Q: The target is a DUF86 domain-containing protein from the TACK group, with this sequence: MTKVDKQIVEEFLKEALEAIDEIESIVNTEESTFIRDRRARFSLRYSIVLAVEALADIAVAILEKDFNQVAETYREAFIKLAENTVINLSTAREMAKLASLRNIIVHRYWTVDDLKIYEEAKKGGVEVLRKFIQEVKQYIETKDP

The starting binder is: RRRRRSFSELREEVRERFRSGEFSDFDDLRAWLREVLEESGNENEEEEFDDLEDLYIDLLEAQ

The two are predicted to dock like this:
């Protein structure tokens, strides 16, 4: 029995999936085309921020409603979710790395290496984001079939 | 006279404290990291603490 507001979770999931689709579309273009396209670079940055923030909000909601826990950072939210067995430890580690990337994009934007972001999102970042969603959906289904 | 612990020393301390059972959950790790920051008066980089948190997750997974 989960106490989270399922309607709010579904809205965050929708936002995250739309952002993930955009990330995937961008990283499926050729690297040389991507790096020369300023709008693609900005869109990739912002889509990553949106995806991580939406998923972190879901994590915080689950922690607060089902476990009476708080998190001060997005990294903490994902790690605590795994400690409560909502998601796998491996998923939490990868989401924590994406949270660190989001922090760089938002707070240290002058250090952003768009090619590195493109490569990391393509290599595994999209897959991790989708895996997190799958594990959260499974948690909710298990608690409220 | 304060001595700044090196990053490798901090990583070894995480392993030792984890092995001894001192970290019962992630909040215990965070409290210790806060003590490290206060004791050194240091200008720790966010990346250093992130790496120590990642090490903790690796240790949990290896259990």
């Amino acid at each position: 029995m989960t106490k989270v507001d399922k309607q709010i979770v579904e809205e965050f999931l929708k936002e995250a999936l739309e952002a993930i689709d955009e990330i995937e579309s961008i990283v499926n273009t050729e690297e040389s085309t991507f790096i020369r396209d300023r709008r693609a670079r900005f869109s990739l940055r912002y889509s990553i921020v949106l995806a991580v923030e939406a998923l972190a909000d879901i994590a915080v909601a689950i922690l607060e409603k089902d476990f009476n826990q708080v998190a001060e950072t997005y990294r903490e939210a994902f790690i605590k979710l795994a400690e409560n067995t909502v998601i796998n430890l491996s998923t939490a580690r990868e989401m924590a790395k994406l949270a660190s990337l989001r922090n760089i994009i938002v707070h240290r934007y002058w250090t952003v290496d768009d090619l590195k972001i493109y490569e990391e999102a393509k290599k595994g970042g999209v897959e991790v984001l989708r895996k997190f969603i799958q594990e959260v959906k499974q948690y909710i289904e298990t608690k409220d079939p | 006279r304060r001595r700044r612990r090196s990053f490798s020393e901090l990583r070894e301390e995480v392993r030792e404290r984890f092995r001894s059972g001192e970290f019962s959950d992630f909040d215990d790790l965070r409290a210790w990291l806060r003590e490290v920051l206060e004791e050194s008066g240091n200008e720790n980089e966010e990346e250093e603490f992130d790496d120590l948190e990642d090490l903790y997750i690796d240790l949990l997974e290896a259990q």

A: All structures and binding effects here are computational predictions, with no experimental measurements behind them.

Q: Briefly, what does the first trial, R30K, do to predicted binding?

A: It improves it. In the binder's second helix, R30 forms a salt bridge with target E76. Lysine keeps that bridge, adds another to target E72 and packs against both. One positive charge now serves two acids, which probably explains the gain. This becomes the parent, the design that the next swap builds on.

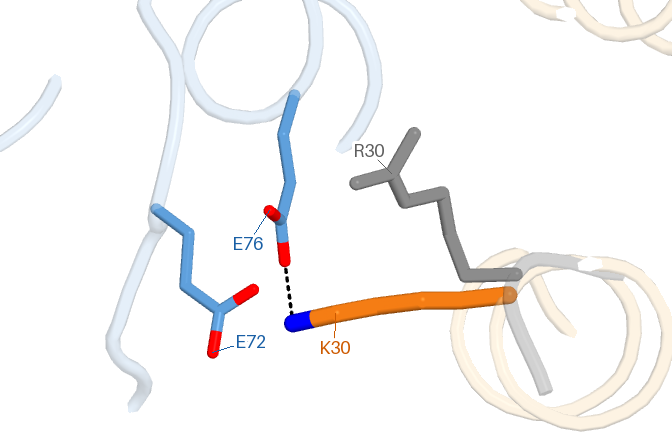
R30K beside target E72 and E76, with the old side chain gray, the new one orange and the target's residues blue. Throughout, dashed lines are the polar contacts of just the one model drawn; the text follows the consensus of the predictions, so the two can differ.

Q: Sort K30N into one of three bins: stronger predicted binder, weaker, or no change.

A: Weaker. Asparagine is short and neutral, and it keeps no steady contact with the target. Both salt bridges, to target E72 and E76, disappear, so the parent keeps its lysine.

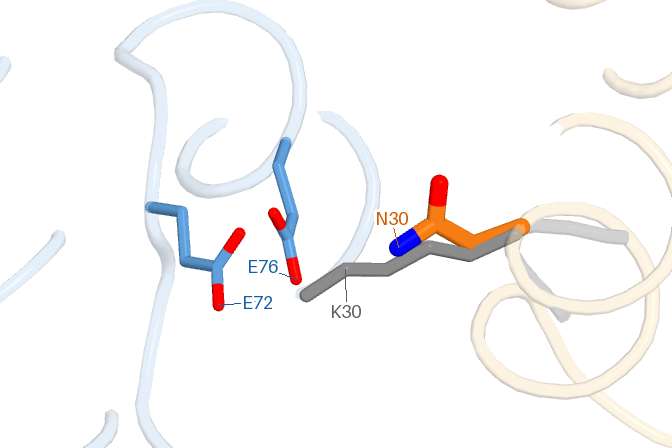
K30N with target E72 and E76.

Q: Is the E61F variant predicted to bind the target worse?

A: Yes, much worse, and it is dropped. In the binder's third helix, E61 packs against target L89, and so does phenylalanine. The contacts don't explain the loss, though a large, rigid ring may fit this spot poorly.

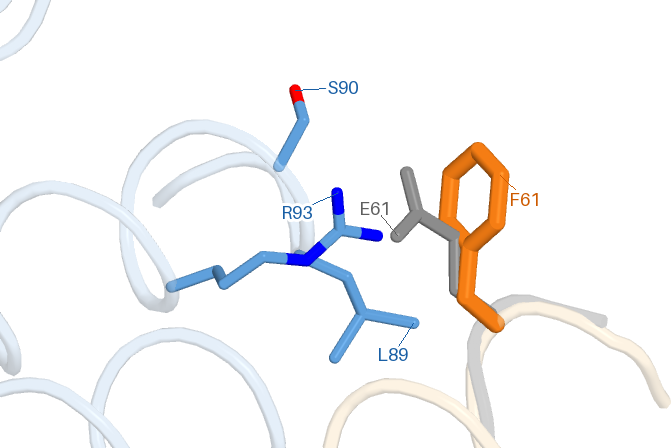
E61F with target L89, S90 and R93.

Q: Does K30G help or hurt in the model?

A: It hurts badly, and the binder can no longer be placed on the target with confidence. Glycine has no side chain to reach target E72 and E76. It also tends to destabilize helices, which may be why it fares worse than asparagine. K30 stays.

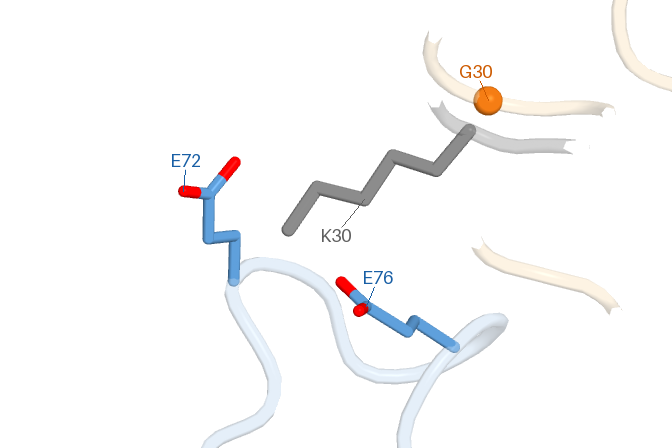
K30G with target E72 and E76.

Q: If we make D58A, do we lose predicted affinity?

A: Yes, it falls sharply. D58, in the third helix, forms a salt bridge with target R93. Alanine cannot, and the binder adopts a different pose, with A58 against target T73. That suggests the charge pair helps position the helix. The parent keeps D58.

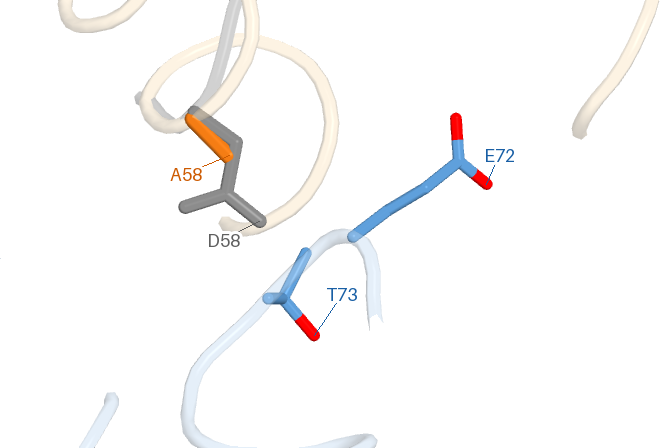
D58A with target E72 and T73, the old binder laid onto the new pose.

Q: In brief, how does D54Y affect modelled binding?

A: It impairs it severely and is discarded. The third helix's D54 has a salt bridge to target R75. Tyrosine hydrogen-bonds to R75 instead and packs against target R75, R93 and K97, while binder D50 loses its backbone hydrogen bond to R75. On this positive patch, extra packing apparently cannot replace a negative charge.

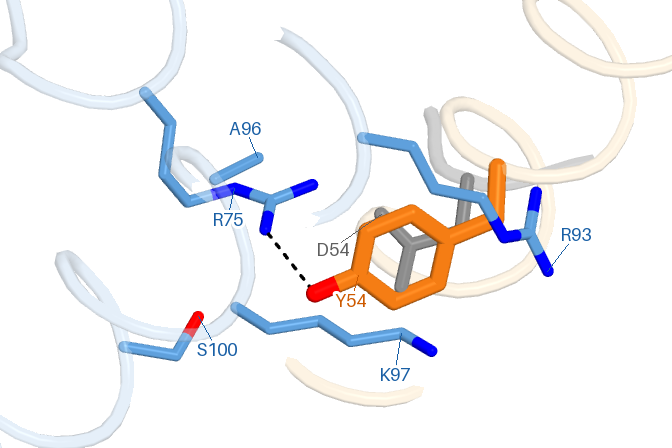
D54Y with target R75, R93, A96, K97 and S100.

Q: Where does D27W fall in the predictions: stronger, weaker or unchanged?

A: Far weaker, with no reliable pose. D27, in the second helix, sits near the like charge of target E76 but forms a salt bridge with target K80. Tryptophan removes both the repulsion and the bridge, and its bulk may be hard to accommodate. D27 remains.

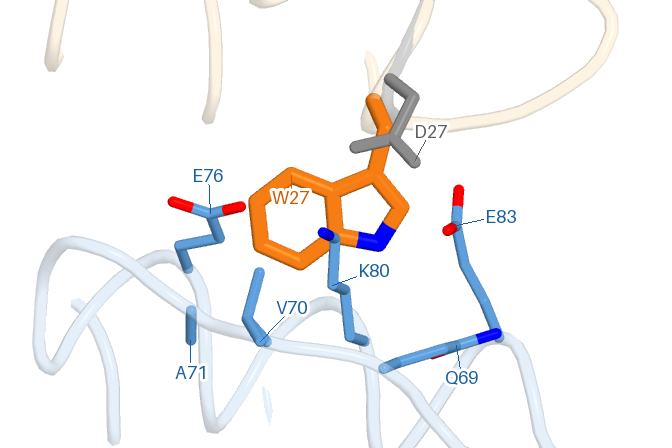
D27W laid onto the earlier design's pose, with target Q69, V70, A71, E76, K80 and E83.

Q: Is a variant with D25L, D27S and K30Q expected to bind worse?

A: Yes, far worse, and its placement is uncertain. The binder's loop residue D25 only grazes target E83, but D27 and K30 supply salt bridges to target K80, E72 and E76. Neutralizing those two is a plausible cause, although the trial cannot apportion blame. None is kept.

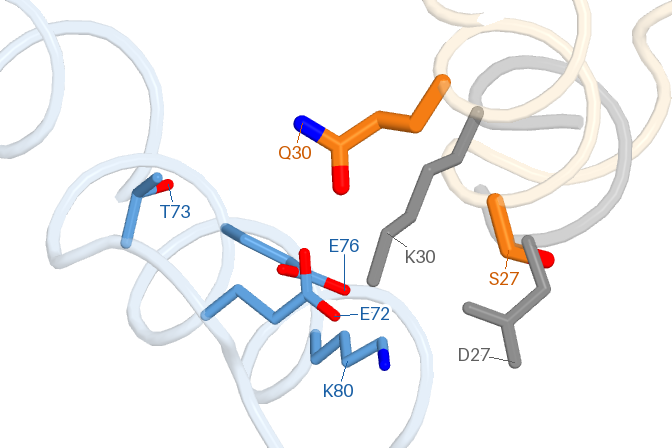
K30Q and D27S with target E72, T73, E76 and K80.

Q: Is E46Y predicted to help or hurt?

A: It hurts a great deal and is dropped. E46, in the third helix, only brushes target N103, and tyrosine makes no lasting contact. The changes appear elsewhere: binder D50 loses its packing and backbone hydrogen bond with target R75, and target I79 trades binder F26 for E53 and Y56. This peripheral swap seems to shift how the binder sits.

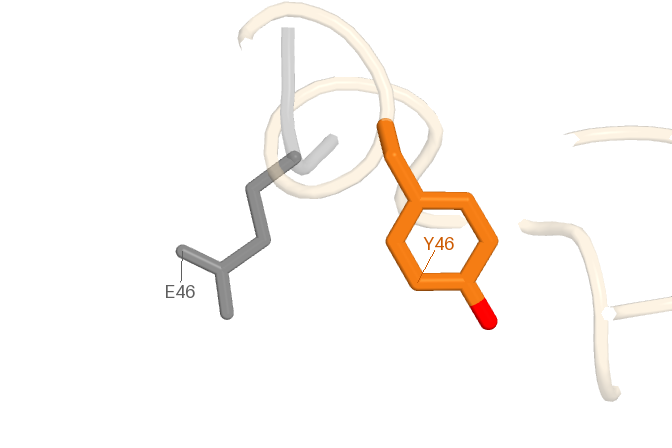
E46Y, the old binder laid onto the new pose, with no target residue close enough to draw.

Q: Does making F26Y cost us any computed affinity?

A: No, we gain some. In the second helix, F26 packs against target E76 and I79 and has a backbone hydrogen bond with target E83. Tyrosine keeps all of this and also packs against target K80, while binder E53 gains contact with I79. A ring with a polar tip plausibly suits a hydrophobic spot ringed by charges. This is the new parent.

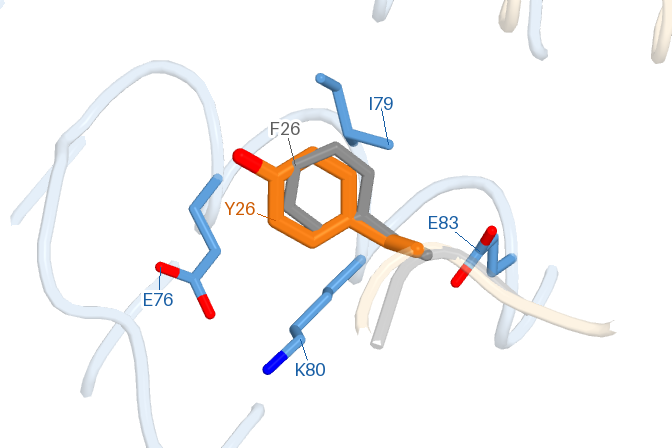
F26Y with target E76, I79, K80 and E83.

Q: Briefly, what do E47M, D58F and E61D together do to predicted binding?

A: They impair it greatly, so the parent stands. All three lie in the third helix. M47 loses the salt bridge to target R108, and F58 still packs against target R93 but cannot pair with its charge. The shorter D61 touches target L89 but no longer S90, and binder E53 slips off target I79. The two lost bridges are likely contributors, but neither is isolated here.

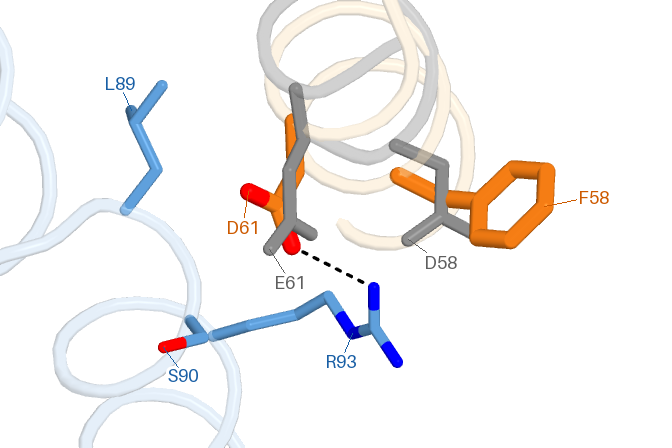
E61D and D58F with target L89, S90 and R93.

Q: Which predicted bin takes S24Q: stronger, weaker or no change?

A: No change to speak of. Neither serine nor glutamine holds a contact with the target from this binder loop, so the interface has little to gain or lose. The parent keeps S24.

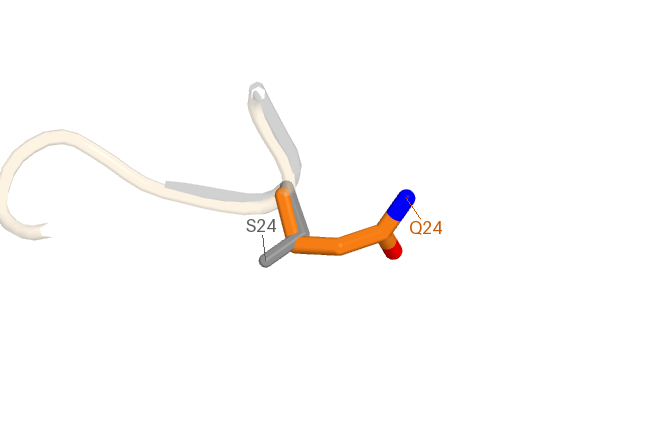
S24Q, with no target residue close enough to draw.

Q: Does the model have D25N binding worse?

A: No, about equally. From the same loop, aspartate and asparagine both just skim target E83, so the charge here seems to matter little. The swap is not carried forward.

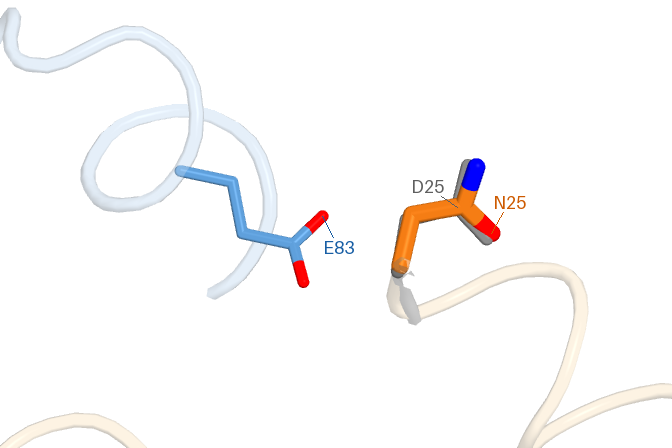
D25N with target E83.

Q: Do Y26R, E46W and E61Q together help or hurt predicted binding?

A: They hurt heavily, leaving no trustworthy pose, and are discarded. In the parent, Y26 packs against target E76, I79 and K80, E46 hydrogen-bonds to target N103, and E61 rests against target L89 and S90. Losing the ring at 26 may matter, but so may another bulky aromatic at 46.

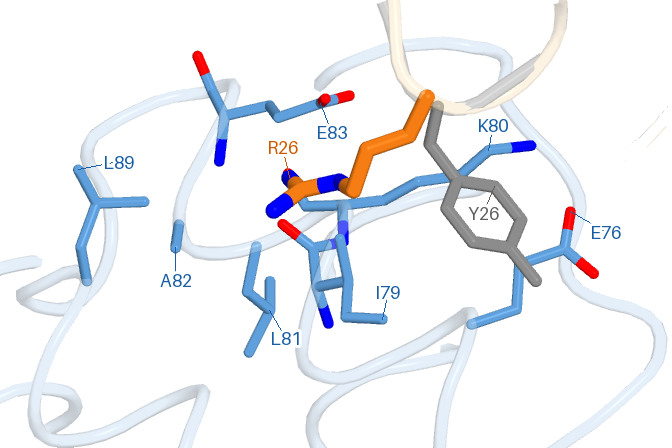
Y26R laid onto the earlier design's pose, with target E76, I79, K80, L81, A82, E83 and L89.

Q: With A31P, do we lose modelled affinity?

A: Yes, it falls, so A31 stays. Neither residue has a steady target contact, but proline lacks the backbone NH that a helix needs. It may distort the second helix, which would fit neighboring binder K30 now lying near the like charge of target K80.

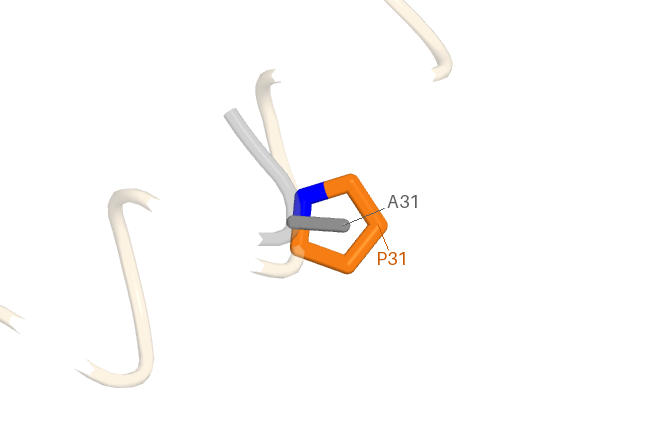
A31P, with no target residue close enough to draw.

Q: In short, what is the predicted effect of L60K on binding?

A: It impairs it. L60, near the end of the third helix, packs against target L89. Lysine keeps that contact and even adds a salt bridge to target E83, so the contacts alone don't account for the drop. Perhaps leucine is the better hydrophobic partner for L89. It is retained.

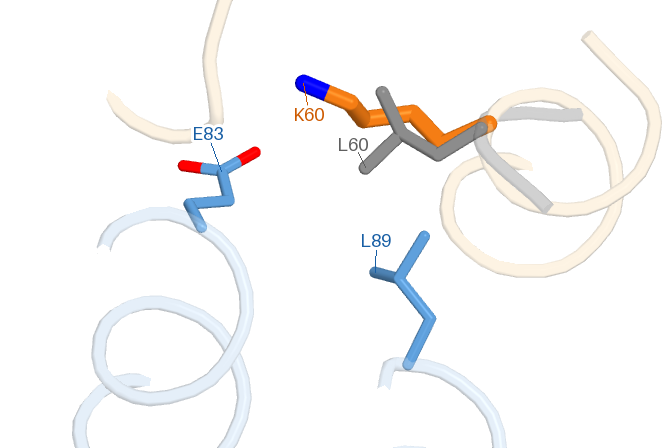
L60K with target E83 and L89.

Q: Sort the combination K30N, Y56K and I57Q: predicted stronger, weaker or unchanged?

A: Much weaker, with no dependable placement, so the parent holds. The swaps remove K30's bridges to target E72 and E76, the Y56 side chain that hydrogen-bonds to target E83, and the hydrophobic I57 that lies against target I79 and R93. K30N alone did less harm in an earlier parent, so the other two probably add to the damage.

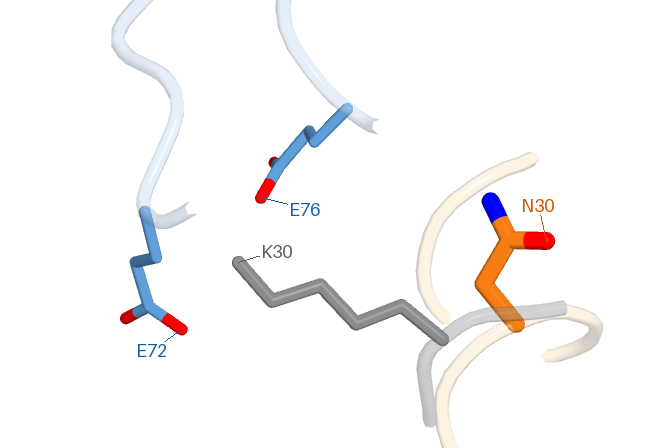
K30N laid onto the earlier design's pose, with target E72 and E76.

Q: Is a variant with L33M, I57V and E61L expected to bind worse?

A: No, better, and all three are kept. Position 33, in the second helix, has no steady target contact before or after. The smaller V57 still packs against target I79 and R93, and L61 meets target L89 and S90 as glutamate did. Leucine may suit L89 better than an acid while being less bulky than phenylalanine, but the partners are unchanged and no single swap can be credited.

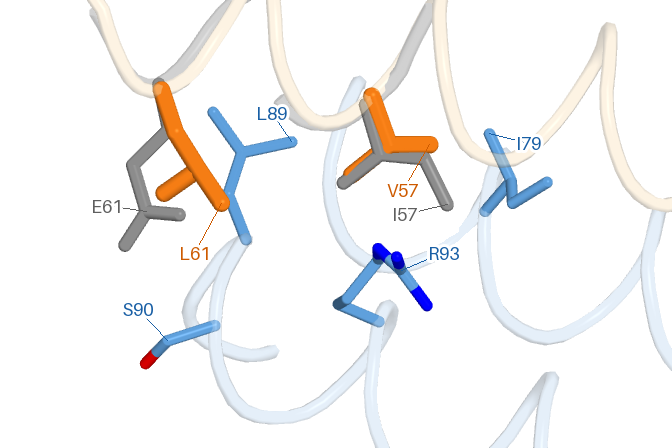
I57V and E61L with target I79, L89, S90 and R93.

Q: Which design is best overall?

A: That last one, carrying F26Y, R30K, L33M, I57V and E61L. It is predicted to bind far better than the start, with a confidently modelled interface. Its sequence is: RRRRRSFSELREEVRERFRSGEFSDYDDLKAWMREVLEESGNENEEEEFDDLEDLYVDLLLAQ

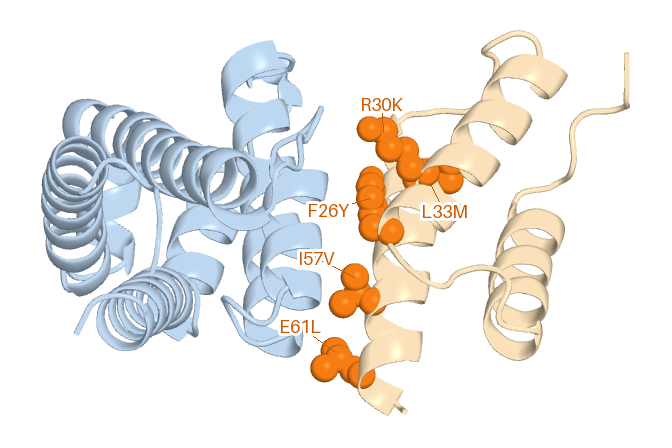
The whole final complex, with the target pale blue, the binder pale orange and side chains that differ from the start as orange spheres.

Q: What does this target want from a binder?

A: The predictions favor two helices that match its charges around a few hydrophobic contacts. On the binder's second helix, that means tyrosine at 26 against target I79 and K80, an acid at 27 for target K80, and lysine at 30 for target E72 and E76, with binder R34 also pairing with E72.

On the third helix, they favor acids facing the target's arginines: 47 for R108, 50, 53 and 54 for R75, and 54 and 58 for R93. Binder Y56 hydrogen-bonds to target E83, while aliphatic side chains cover target I79 from position 57 and target L89 from 60 and 61. Of these, 27, 54, 58 and 60 have the backing of single swaps.

The predictions argue against removing salt-bridging charges, putting aromatic rings at 27, 46, 54 or 61, placing lysine at 60, and introducing glycine or proline into the second helix. Loop positions 24 and 25 appear to tolerate mild polar swaps without gaining from them.